Substitutions in a nanobody designed against a Pab87-related domain

The target was the Peptidase S12 Pab87-related C-terminal domain-containing protein from a Gammaproteobacteria bacterium.

Target sequence: MEQELRAVAKLSAEQLSRFAGAYEMPEYETFNVRVVGDYLEMASGSFDPPMMVLPKGSTEFFSVDDGEIVTFDVEGEEVLGFEVWSLRAERVRQ

Starting nanobody, numbered sequentially along the chain: EVQLVESGGGVVQPGGSLRLSCVASRITGPLPAMAWYRQTPGNQRDWLATITVDGRANYADSVKGRFTVSRDNAKNTVYLQMNSLRPEDTALYYCRDKIYRYWGQGTLVTVSS

Computed backbone of the complex, before any changes:
């Protein structure tokens, strides 16, 4: 059997915290990303249930809801944005 | 405020087909990524399919090969073509936008002989 696909990576709270913040998706809305334990929650709008995303790698996450991949755009220590659903969101001021 | 209205549900025999529609209104930008869910009494909503803005689709294993999601951006509408229906597909079907996270009211599908 080839190497088993294990989607969940372990990231520290410090590693996760760099992704927290607001991200603007042009023509749509701002997404808010926050750390919850060992994963991230992402939501547009203040009252919707957040999307739970688990680490797949150092900058890639997957949605437990529908398996979509969220890829954060990192340059050095800077988190610039993310991509999901074939759309891009840009980090709003740090 | 965005409104989502599902339609096309009904009663159908096993092996039959139905096409569901979800029309979005009061939307100010392009229709975002959309998903279909279903729910039976006493259970959580189950994800079925997601379609991205550019038309790429993903499916839950339980419906893959039988259900097809599509979209018509000019009409702010998404569709769920359901083929080879089984009694276990009986449920209330919902659409949902993935960005604003609104739900529709649902449309009932009953598969019964």

All structures and outcomes here reflect a computed picture of the interface rather than laboratory measurements.

The first design, G29V/P30Y/R96H, was disfavored by the calculation, and the starting nanobody remained the template. In CDR1, P30 had rested against target Y28, while G29 made no stable contact; R96 in CDR3 had only grazed target P49. Replacing glycine and proline may have reshaped CDR1, but the complex could not be modelled reliably.

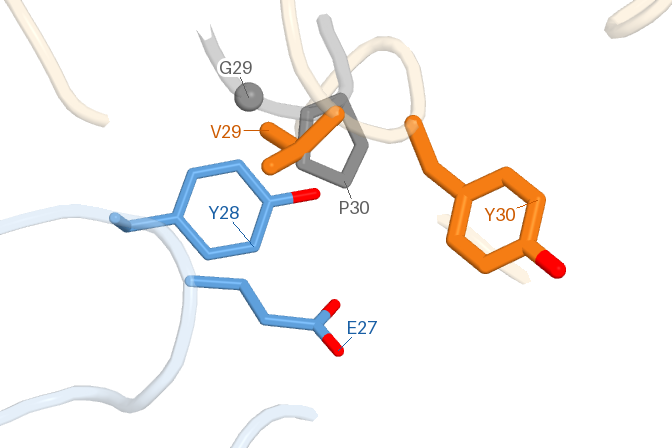
P30Y and G29V near target E27 and Y28, with old side chains in gray, new ones in orange and target residues in blue. In every panel, a dashed line is a polar contact in that particular model; some don't hold up in repeat predictions, and the text doesn't count them.

V53K/R56K/K98L was predicted to be very harmful and gave no dependable binding mode. In CDR2, V53 had touched target L87 and R56 had paired with target E68. K98 in CDR3 had formed salt bridges with target D65 and D66 while lying against target W85. Leucine cannot balance those acidic residues, a plausible but unisolated cause.

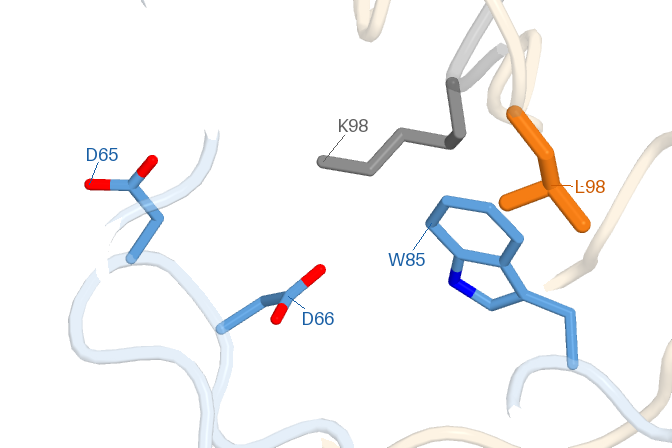
K98L with target D65, D66 and W85.

P30S/R56K/I99L/R101Q was strongly disfavored, and its placement was uncertain. Besides altering the contacts with target Y28 and E68, it changed CDR3 residue I99, which had nestled among target M25, Y28, F31 and W85 and made a backbone hydrogen bond to target S44. R101 had contacted target D48 and hydrogen-bonded to the backbone of target P49. No single substitution could be blamed.

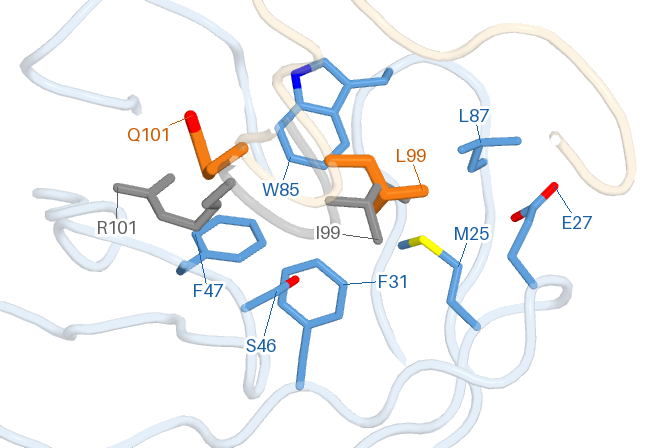
I99L and R101Q with target residues including M25, F31 and W85.

T52R, in CDR2, was favored by the calculation and became the template. Arginine kept the threonine's contact with target W85 and added a salt bridge to target E68, while neighboring V53 gained contact with target S86. A long basic side chain appeared to suit a site with an aromatic ring beside an acid.

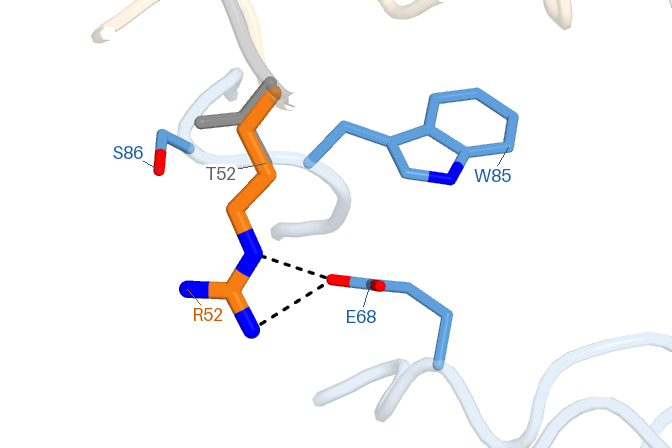
T52R with target E68, W85 and S86.

A33P/V53I/R101Q was predicted to be very helpful and was carried forward. In CDR1, P33 extended the alanine's contact with target W85 to target L87. I53 stayed against L87 but no longer touched target S86, and Q101 gave up the arginine's interactions, merely skimming the nearby surface. Binder L31 gained a backbone hydrogen bond to target Y28, and T50 met target E68. Better nonpolar packing around L87 may have contributed, although the substitutions were not tested separately.

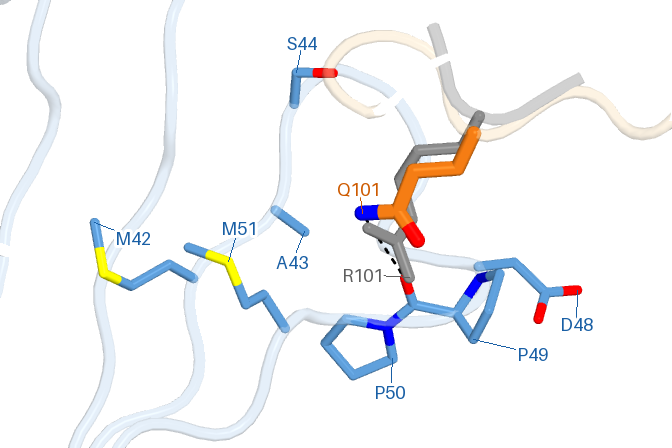
R101Q with target residues including D48, P49, P50 and M51.

Y102N was predicted to be harmless but offered no advantage, so the template was unchanged. Neither side chain at this CDR3 position contacted the target consistently.

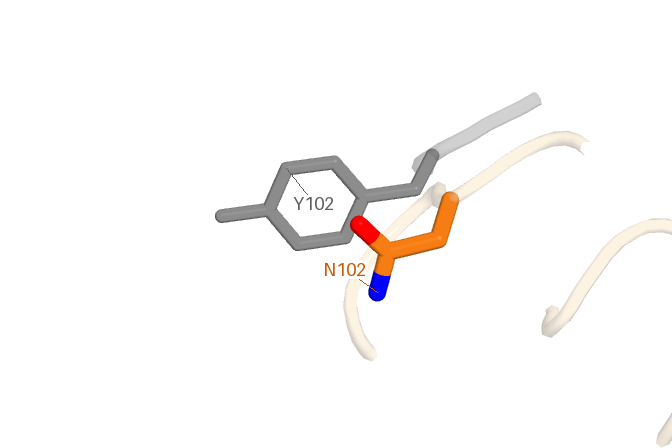
Y102N, with no target residue near enough to be shown.

L31S, in CDR1, was disfavored. The backbone hydrogen bond to target Y28 survived, but binder P32, T50 and D54 lost their contacts with target Y28, E68 and S86, respectively. These indirect losses suggested that leucine helped hold the binding loops in position.

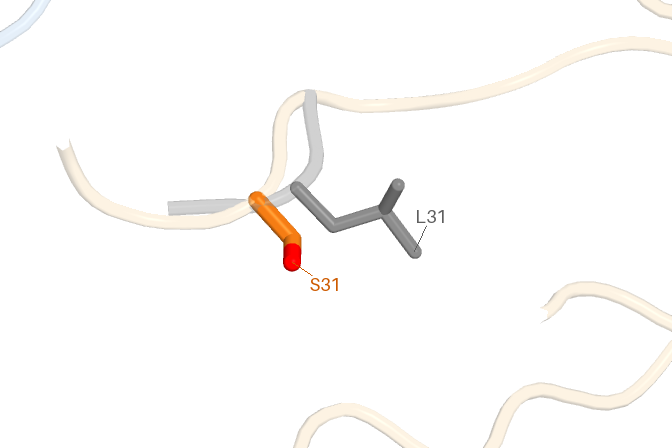
L31S, with no target residue within drawing range.

For I53L/I99G/Y100S/Q101Y, the prediction was of substantial harm, with no reliable arrangement of the complex. Glycine removed the side chain that had filled the target's hydrophobic patch, and serine removed the CDR3 ring that had lain against target Y28 and E29. Lost packing was a likely cause, though the changes beside target L87 and P49 could also have mattered.

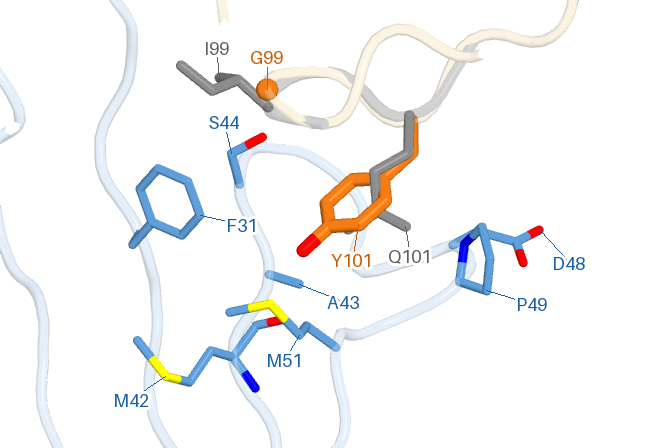
I99G and Q101Y, overlaid on the template's pose, with target residues including F31, S44 and P49.

L31R was strongly disfavored by the calculation. It kept the backbone hydrogen bond to target Y28 and lost the same contacts as L31S, although I99 now reached target E29. This again pointed to a supporting role for leucine, but the contacts did not explain why arginine fared worse than serine.

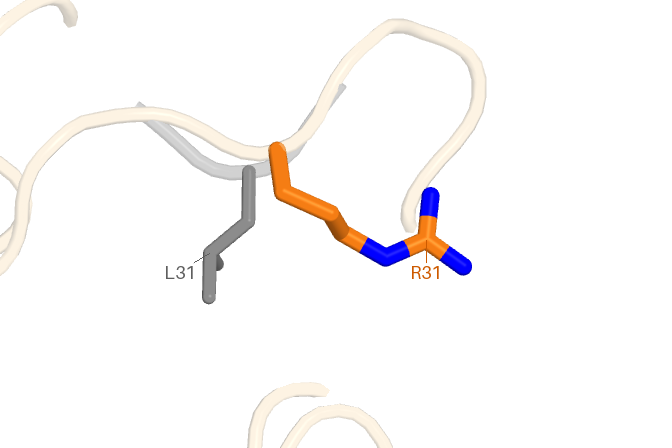
L31R, with no target residue close enough to appear.

L31Q/R96K/K98R/Y100F was also predicted to be very harmful. Q31, R98 and F100 preserved their predecessors' contacts, K96 gained a salt bridge to target D65, and I99 and Q101 reached target L87 and S46. However, P32 lost target Y28, framework Y37 lost its packing against target D65, and I99 lost target F31. Replacing L31 may account for part of the result, given the earlier single substitutions.

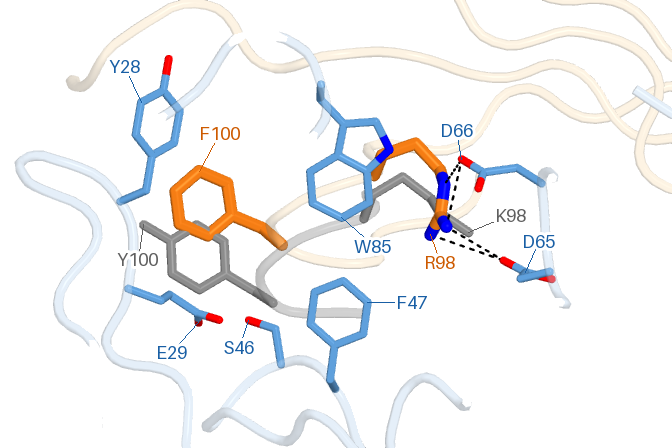
K98R and Y100F with target residues including Y28, E29, D65, D66 and W85.

The calculation weighed heavily against P33A/R52T/I53K. A33 retained target W85 but not L87, T52 touched target W85 and S86 without the salt bridge to E68, and K53 only brushed target Y28 and L87. Binder P30 replaced L31 as the backbone partner of Y28, and D54 lost its hydrogen bond to S86. The result was consistent with a need for nonpolar contact at L87 and positive charge near E68.

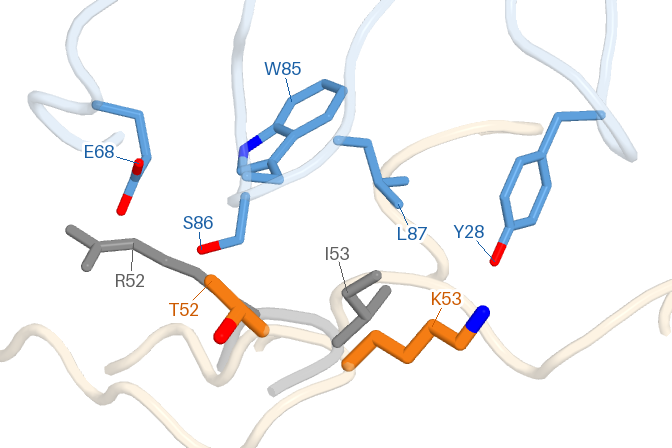
R52T and I53K with target Y28, E68, W85, S86 and L87.

L31V/I53H/D54H/R96L was strongly disfavored, and no trustworthy complex emerged. The histidines replaced the CDR2 residues that had packed against target L87 and hydrogen-bonded to target S86. The design also changed the sensitive L31 and removed a positive charge near target D65, leaving several possible causes.

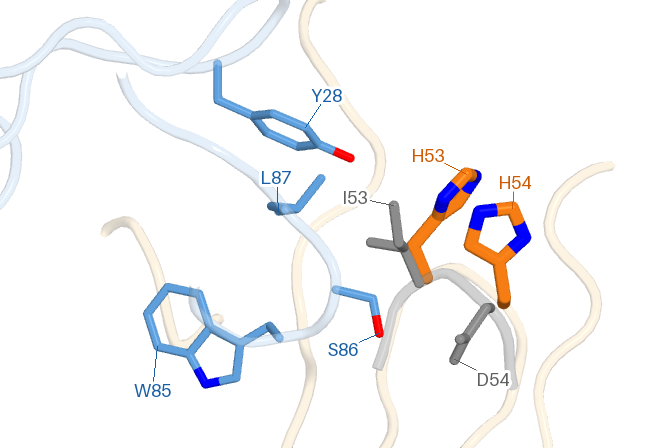
I53H and D54H, overlaid on the template's pose, with target Y28, W85, S86 and L87.

P30L/R52K/K98S/Y100D was predicted to be highly harmful, with the binder's position unresolved. Serine could not replace the K98 salt bridges to target D65 and D66, and aspartate put a negative charge where Y100 had touched target E29. Both probably suited this acidic surface poorly, but their effects could not be separated from the changes at P30, beside target E27 and Y28, and at R52.

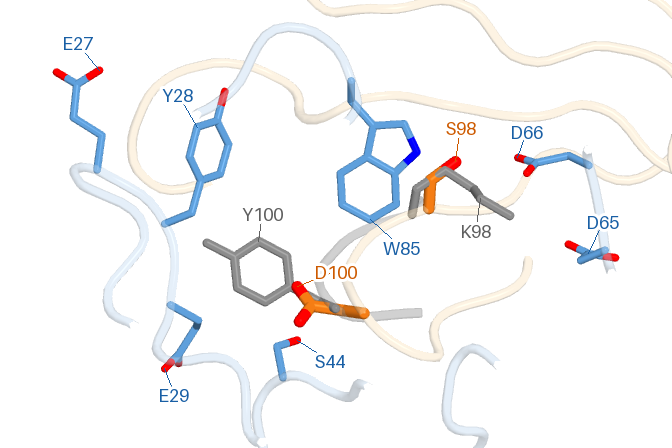
Y100D and K98S, overlaid on the template's pose, with target residues including E29, D65 and D66.

G29S/N58R/Y100R/Y102N was favored and became the new template. S29 made contact with target Y28, which glycine had not. In CDR2, R58 kept the asparagine's hydrogen bond to the backbone of target D66 and added packing and a salt bridge with target E68. R100 exchanged the tyrosine's packing for a salt bridge to target E29, while N102 remained uninvolved. R52 gained a hydrogen bond to target S86, and L31, T50 and D54 lost contacts with target Y28, E68 and S86, respectively. Improved charge complementarity was a possible explanation.

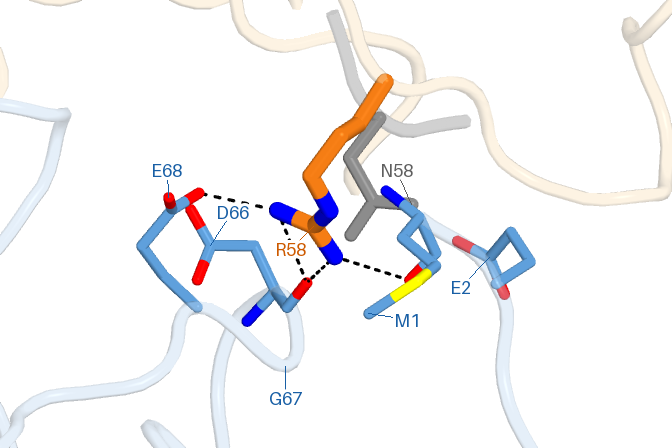
N58R with target residues including D66, G67 and E68.

R100V was predicted to be neutral, and arginine was retained. Valine packed against target E29 in place of the salt bridge, P30 gained a backbone hydrogen bond to target Y28, and I99 lost target M25. The salt bridge at position 100 therefore seemed dispensable.

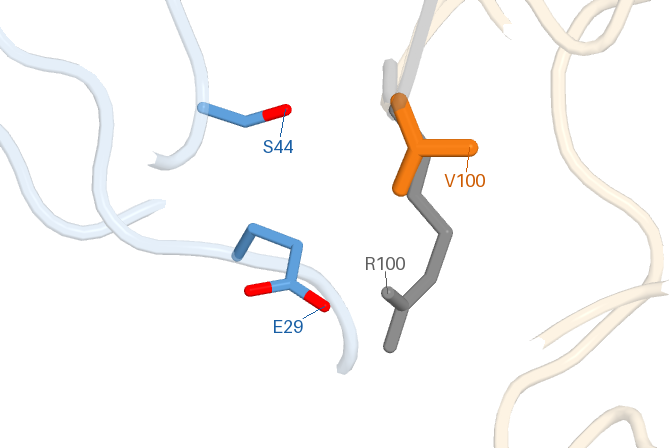
R100V with target E29 and S44.

S29G/I53F/I99F was strongly disfavored by the calculation. G29 lost contact with target Y28, whereas F53 reached both Y28 and target L87. F99 stayed in the hydrophobic patch but lost target E29 and the backbone hydrogen bond to target S44. Elsewhere, D54 replaced R52 as the partner of target S86, and Q101 packed against target P49. The larger rings may have displaced the loops, though neither was tested alone.

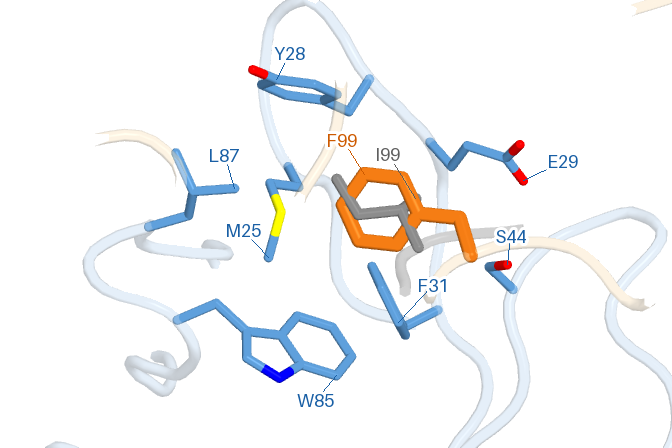
I99F with target residues including M25, Y28, F31, S44 and W85.

The best design overall carried G29S/A33P/T52R/V53I/N58R/Y100R/R101Q/Y102N. It was strongly favored over the starting nanobody, and its interface was predicted with confidence.

Final nanobody: EVQLVESGGGVVQPGGSLRLSCVASRITSPLPPMAWYRQTPGNQRDWLATIRIDGRARYADSVKGRFTVSRDNAKNTVYLQMNSLRPEDTALYYCRDKIRQNWGQGTLVTVSS

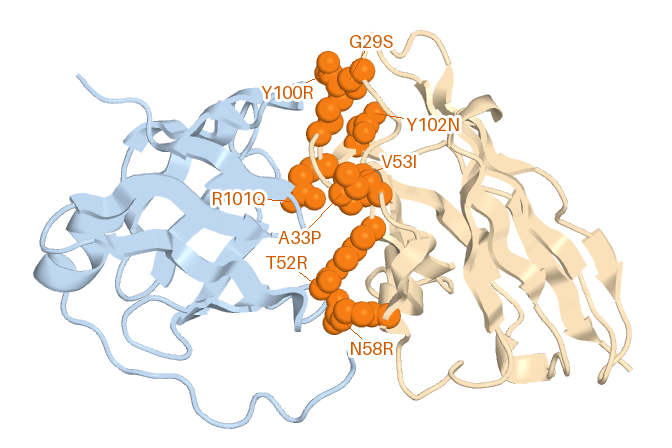
The whole final complex, with the target in pale blue, the binder in pale orange and side chains that differ from the start as orange spheres.

Overall, the predictions favored a binder that combined compact nonpolar side chains with well-placed positive charges. I99 filled the patch formed by target M25, Y28, F31 and W85, with its backbone bonded to target S44. P33 and I53 covered target L87, while S29, P30 and P32 lay against target Y28. Among the charges, R52 near target E68 had the clearest support, having helped on its own. R58 also engaged E68, K98 paired with target D65 and D66, and R96 with D65, while binder Y37, W47 and T50 flanked these aspartates. Position 100 accepted arginine or valine, and position 102 tyrosine or asparagine.

The predictions argued against replacing binder L31, particularly with serine or arginine. On the weaker evidence of combined substitutions, they also disfavored removing the charge at 98, placing an acid at 100, putting charged or aromatic residues at 53, and exchanging I99 for glycine, leucine or phenylalanine.